# Editing a minibinder against a DNA starvation/stationary phase protection protein

The target is the DNA starvation/stationary phase protection protein from Calditrichota bacterium, or possibly one domain of it.

Target sequence: MELKTLDTLHEDTTYTQNVSDKMNGLLASFTVYYQNLRGLHWNISGPAFFQLHLQFETLYNRAAVAIDDIAERILAVNGKPLHTLEDYLQQSVIPQTRNVSDDQEAALTVANNIRLLVQAEKEILHAATEHKDDGTADLMTRLIHEQEKDHWMMRAYLGQ

Starting binder sequence: MTRAERRRQLVLELQSLYDQRADVSDEAKANAFIASPEQKAEWARQKEELRQQMQAVYEQLFAL

All structures and outcomes here are computed predictions, and none comes from an experiment.

## Mutant 1: V11Y and Y58T

With V11Y and Y58T, the binder is strongly disfavored by the calculation, and the starting design stays. Originally, Val11 on the binder's first helix rests against target Val93, and Tyr58 on its second helix lies against target Asn112 and Leu116. The mutant has no reliable binding pose. Crowding at 11 or the loss of a broad ring at 58 could be responsible.

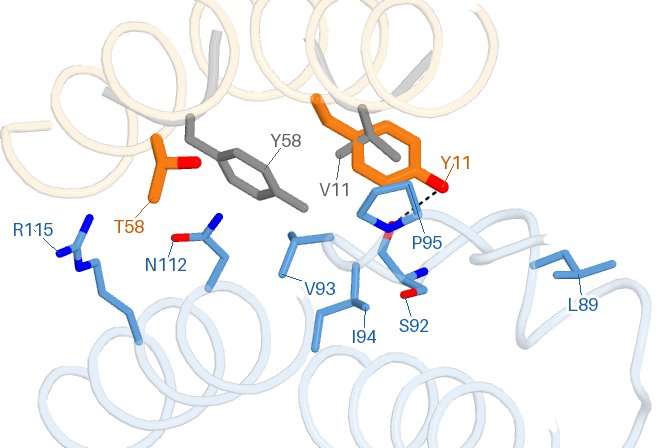
V11Y and Y58T near target Val93, Pro95 and Asn112, with old side chains in gray, new ones in orange and target residues in blue. Each close-up shows one of several predicted models, with close polar atoms joined by dashes; the description keeps to bonds found in a majority of the models.

## Mutant 2: E48A

E48A is superior by the score and becomes the best design so far. Neither residue at this second-helix position holds a contact with the target. Elsewhere, binder Arg51 replaces binder Arg21 in a salt bridge with target Glu105, and binder Asp23 loses its bridge to target Arg98. Removing a nearby negative charge may free Arg51, though that is only an inference.

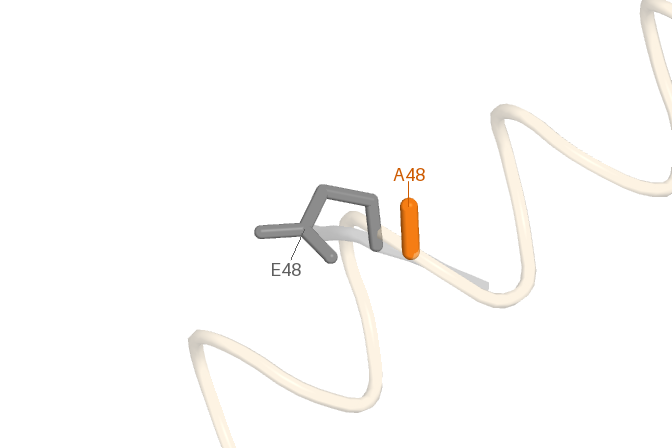
E48A, with no target residue close enough to be drawn.

## Mutant 3: M54L

M54L leaves the score essentially level and is not kept. On the binder's second helix, methionine and leucine both only graze target Glu105, so exchanging these hydrophobic side chains changes little.

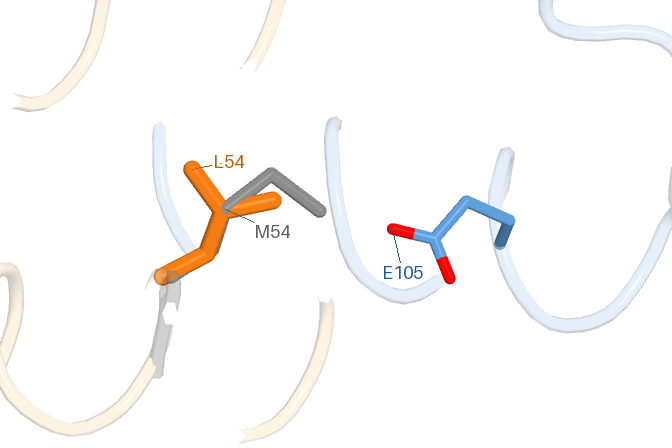
M54L beside target Glu105.

## Mutant 4: Q15E

The modelled interaction gets stronger with Q15E, which is carried forward. On the binder's first helix, Gln15 lies against target Gln96 and hydrogen-bonds to its backbone. Glutamate preserves both contacts and also meets target Pro95, while binder Arg21 regains its salt bridge to target Glu105. Having the same reach as glutamine, it plausibly suits this loop while adding negative charge near target Arg98.

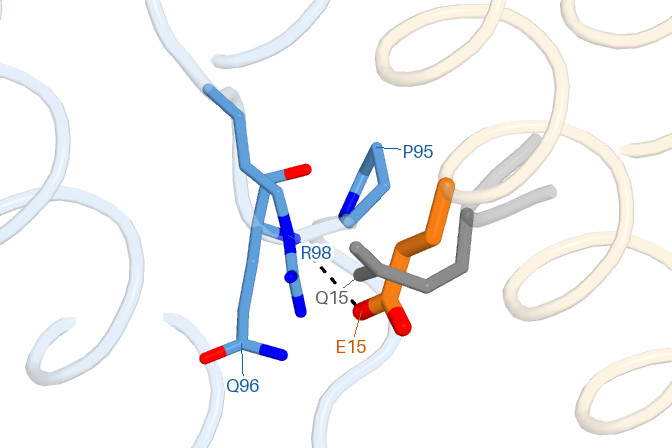
Q15E beside target Pro95, Gln96 and Arg98.

## Mutant 5: Y58R

Y58R is expected to be a much weaker binder and is dropped. In the best design so far, binder Tyr58 spans target Pro95, Asn112 and Leu116, linking a loop to a helix. With arginine, no dependable pose emerges. A flexible, charged chain is probably a poor substitute for a flat ring on this partly hydrophobic surface.

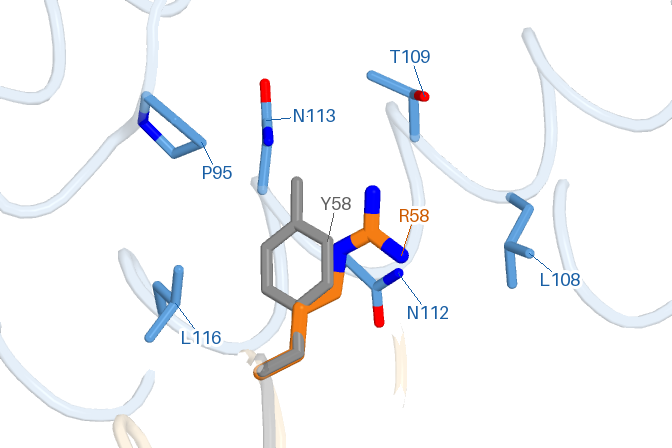
Y58R laid onto the earlier design's pose, near target Pro95, Asn112 and Leu116.

## Mutant 6: E15D and F62T

The pair E15D and F62T is far inferior by the score and is set aside. Binder Asp15 still bonds to the backbone of target Gln96, but loses glutamate's packing with Pro95 and Gln96. At the end of the binder's second helix, Thr62 retains a backbone hydrogen bond to target Gln119 but gives up phenylalanine's cover of Asn112, Arg115 and Leu116. Hydrogen bonds alone seem insufficient, although either shortened side chain could explain the drop.

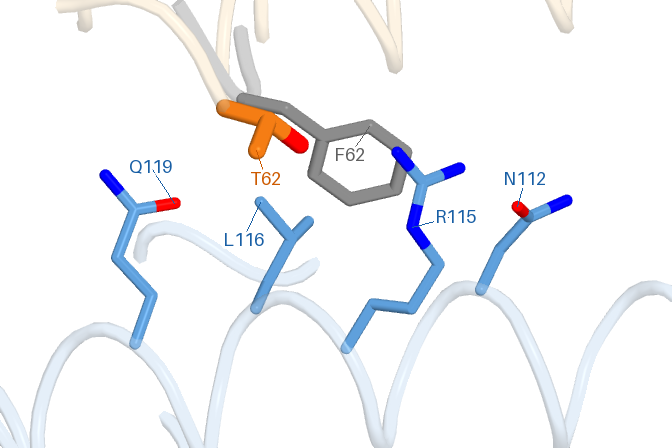
F62T beside target Asn112, Arg115, Leu116 and Gln119.

## Mutant 7: L14R, E15I and E59S

Combining L14R, E15I and E59S makes the modelled interaction much weaker, so none is kept. Beforehand, binder Leu14 and Glu15 sit against target Pro95, and binder Glu59 forms a salt bridge with target Arg115. The mutant cannot be placed with confidence. Charge beside the proline, branching at 15 and removal of the bridge are all possible causes.

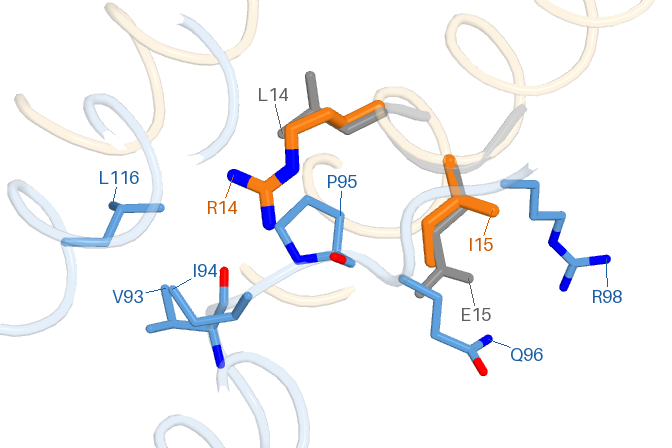
E15I and L14R laid onto the earlier design's pose, near target Pro95 and Gln96.

## Mutant 8: R8Q and V11K

R8Q with V11K scores about the same as the best design so far, which stays. Binder position 8 loses its hydrogen bond to the backbone of target Leu89, but binder Lys11 now bonds there and to the backbone of Ser92. Its hydrocarbon stem maintains valine's contact with target Pro95, though not with Val93. Binder Glu15 trades its Pro95 packing and Gln96 backbone bond for a salt bridge with target Arg98. These changes may roughly cancel.

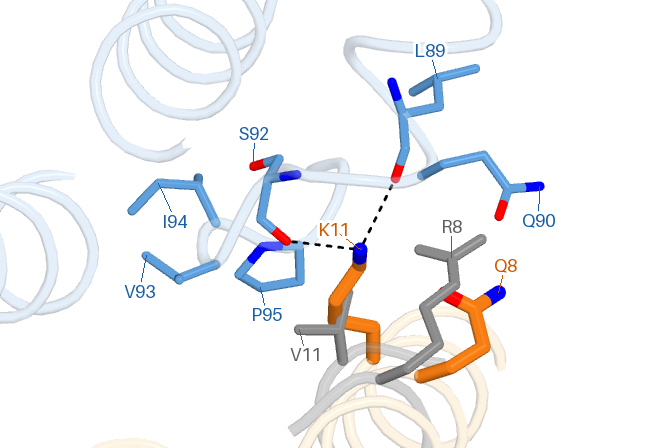
V11K and R8Q near target Leu89, Ser92, Val93 and Pro95.

## Mutant 9: Y18E and F33K

The calculation disfavors Y18E with F33K, and both are discarded. Tyr18, on the binder's first helix, packs against target Thr97 and Val100 and hydrogen-bonds to Thr109. Of these, glutamate retains only Thr97, while adding a bond to the backbone of target Arg98. Binder loop position 33 has no lasting target contact in either form, making the lost ring the likelier, though unisolated, cause.

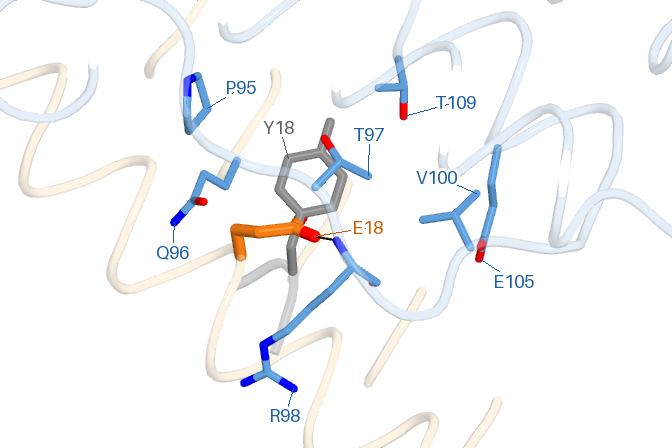
Y18E among target Thr97, Arg98, Val100 and Thr109.

## Mutant 10: Y18H

Y18H is inferior by the score, so tyrosine stays. Binder His18 still touches target Thr97 but reaches neither Val100 nor Thr109. Together with the glutamate result, this suggests that the site prefers a larger, more hydrophobic ring.

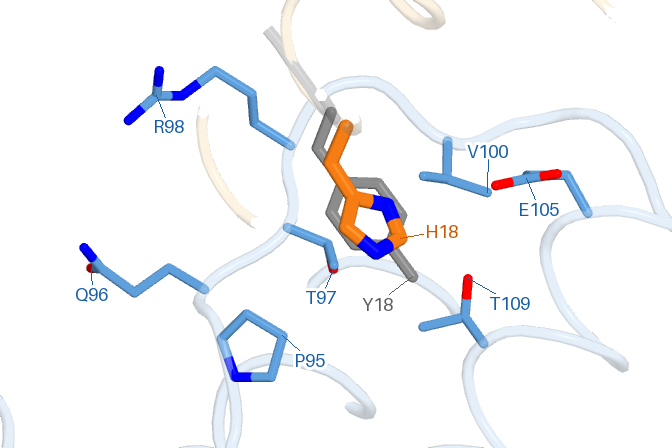
Y18H among target Thr97, Val100 and Thr109.

## Mutant 11: E15L and F62Q

A much weaker binder is predicted from E15L with F62Q, and neither is retained. Leucine cannot make binder Glu15's side-chain hydrogen bond to target Gln96, and glutamine lacks the ring that binder Phe62 lays across target Asn112, Arg115 and Leu116. No trustworthy pose results. These positions also changed together in mutant 6, so their effects remain entangled.

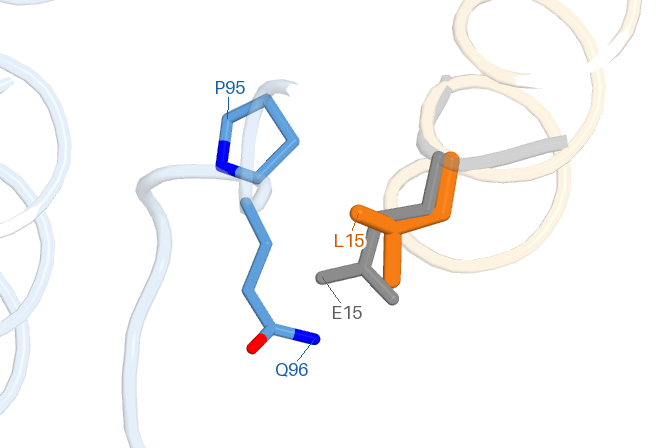
E15L laid onto the earlier design's pose, beside target Pro95 and Gln96.

## Mutant 12: R8L

The calculation is about indifferent to R8L, which is not adopted. Binder Leu8 only brushes target Leu89 and Gln90, giving up arginine's hydrogen bond to the Leu89 backbone. Neighboring binder Arg7 picks up a bond to the backbone of target Gln90, which may compensate.

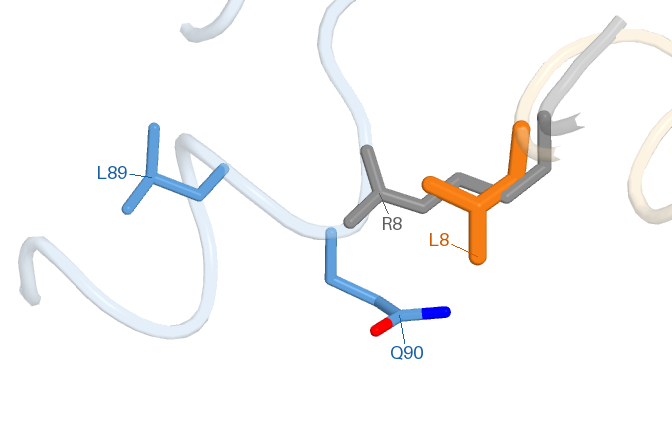
R8L beside target Leu89 and Gln90.

## Mutant 13: R3A and L14D

R3A with L14D is heavily disfavored by the calculation and goes no further. Near the start of the binder's first helix, Ala3 loses arginine's salt bridge to target Glu123. Binder Asp14 still touches target Pro95, but puts a charge where leucine offered a nonpolar surface. Mutant 8 loses the same bridge at no net cost, which points toward L14D without isolating it.

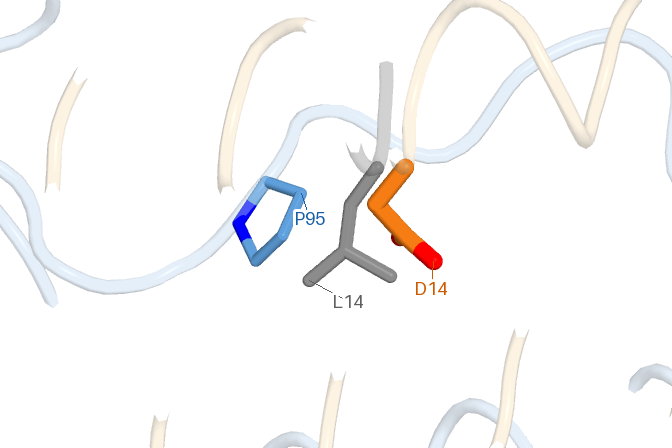
L14D beside target Pro95.

## Mutant 14: R7L

With R7L, the modelled interaction is about as strong as before, and the edit is not kept. Arginine and leucine at binder position 7 both rest against target Val93. That contact apparently needs only some hydrocarbon, which either can supply.

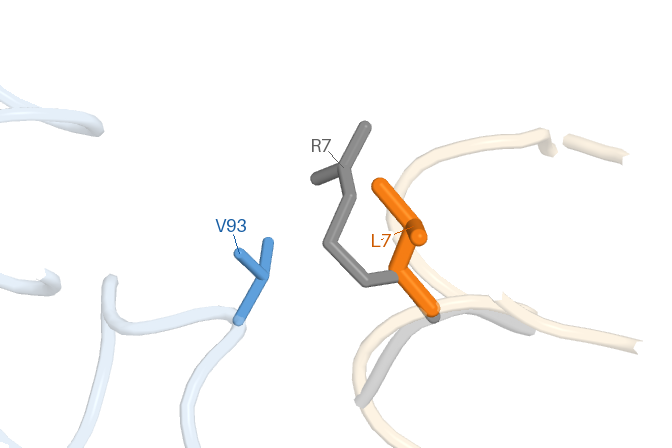
R7L beside target Val93.

## Mutant 15: R8G

R8G is expected to be a weaker binder and is dropped. Binder Gly8 loses the hydrogen bond to the backbone of target Leu89, but so do the tolerated glutamine and leucine. A better explanation may be that glycine's flexibility destabilizes the binder's first helix.

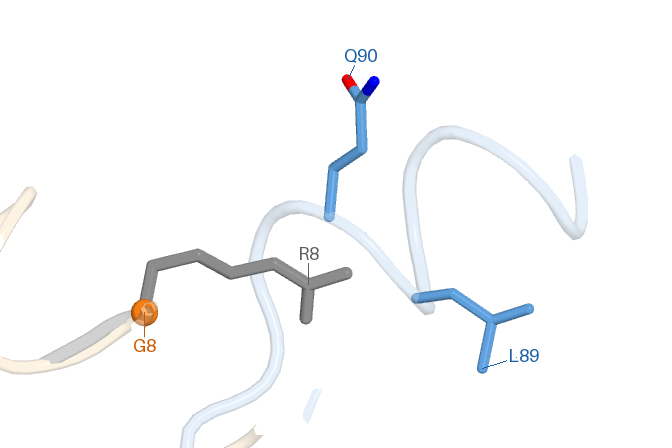
R8G beside target Leu89 and Gln90.

## Mutant 16: L14F and Q55R

The modelled interaction weakens sharply with L14F and Q55R, leaving the best design so far unchanged. Before the edits, binder Leu14 meets target Pro95, and Gln55 on the binder's second helix hydrogen-bonds to target Asn112. Afterward, the pose is too uncertain to read. Both replacements are larger, and either might crowd the interface.

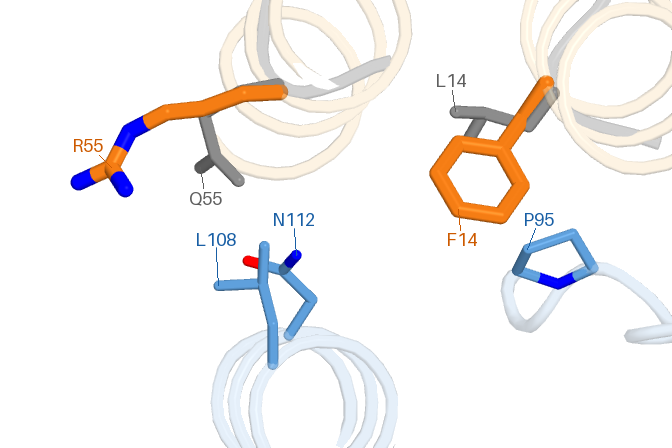
Q55R and L14F laid onto the earlier design's pose, near target Pro95, Leu108 and Asn112.

## Mutant 17: D19A and M54I

D19A with M54I is favored by the calculation, and both are carried forward. Binder Ala19 gives up aspartate's salt bridge to target Arg98, while binder Ile54, like methionine, scarcely reaches target Glu105. Elsewhere, binder Tyr18 exchanges target Val100 and Thr109 for Pro95, binder Arg51 gains a salt bridge to target Asp102, and binder Tyr58 hydrogen-bonds to target Asn113. The benefit may come from this resettling, and neither edit can be credited alone.

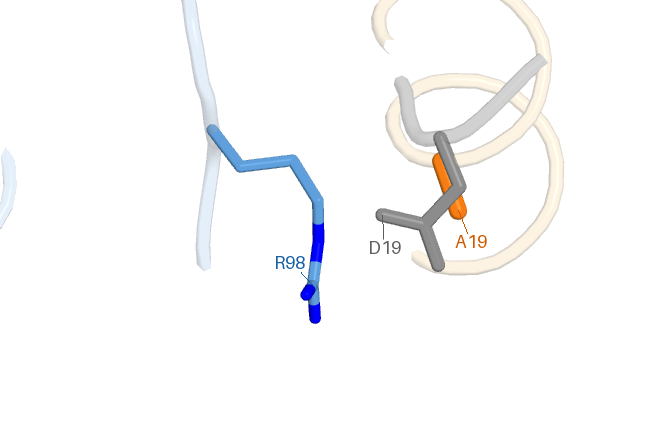
D19A beside target Arg98.

## Mutant 18: E15L, R21S and E59Q

Together, E15L, R21S and E59Q are far inferior by the score and are discarded. Binder Leu15 stays against target Gln96 but loses the backbone hydrogen bond and the Pro95 contact. Binder Ser21 hydrogen-bonds to target Glu105, whereas arginine formed salt bridges with both Asp102 and Glu105. Binder position 59 hardly contacts target Arg115 either way, so the edits at 15 and 21 are the likelier causes.

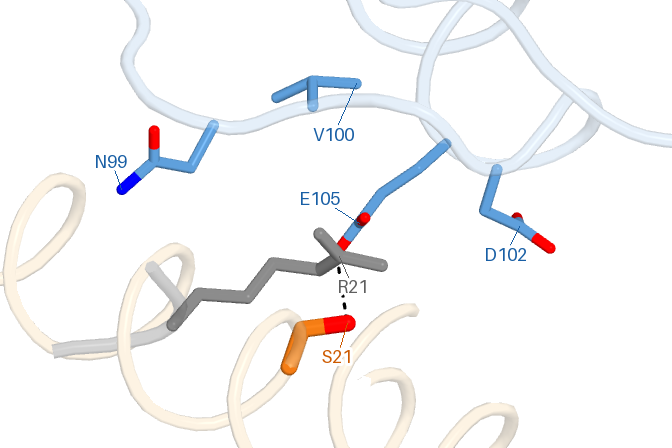
R21S near target Asp102 and Glu105.

## Mutant 19: R7Q, A30R and L61A

R7Q, A30R and L61A give what is expected to be a stronger binder, and all are kept. Binder Gln7 preserves the contact with target Val93, and binder position 30 stays clear of the target. Binder Ala61 loses leucine's packing against target Leu116, and its backbone takes over from Phe62 in hydrogen-bonding to target Gln119. These contacts do not readily explain the gain.

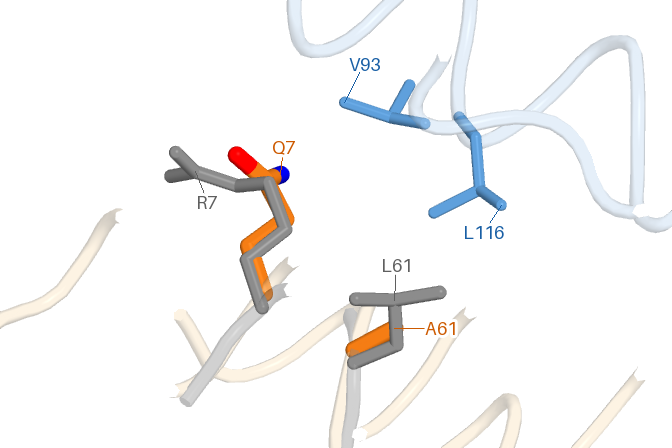
L61A and R7Q near target Leu116 and Val93.

## The resulting design

Mutant 19 is the best overall, carrying R7Q, Q15E, D19A, A30R, E48A, M54I and L61A. It is far superior to the starting design by the score, and its interface is predicted with confidence.

Final binder sequence: MTRAERQRQLVLELESLYAQRADVSDEAKRNAFIASPEQKAEWARQKAELRQQIQAVYEQAFAL

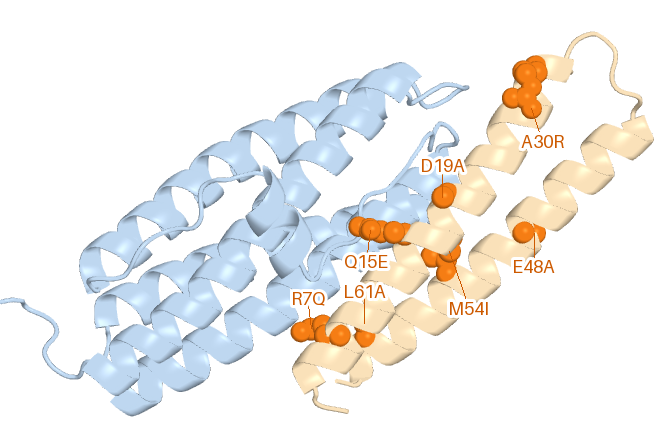
The whole final complex, with the target in pale blue, the binder in pale orange and side chains that differ from the start as orange spheres.

## What this target wants from a binder

The predictions favor covering the target's loop around Pro95 and the adjacent helix around Asn112 and Leu116. Tyrosines at binder positions 18 and 58 have the clearest support, since single replacements at each are disfavored. Glutamate is preferred to glutamine at 15, where it meets target Pro95 and Gln96.

Evidence from combined edits also favors keeping binder Leu14 against target Pro95, Phe62 over target Arg115 and Leu116, and Arg21 at the acidic patch of target Asp102 and Glu105. Binder Arg51 also serves that patch, though it is never edited.

Binder positions 7, 8 and 54 tolerate some variety, as does 11 when lysine accompanies R8Q, and favored designs have alanine at 19, 48 and 61. The predictions argue against glycine at 8, against giving up the interface's large aromatic rings and, less certainly, against charge or extra bulk at 14 and shorter or purely hydrophobic side chains at 15.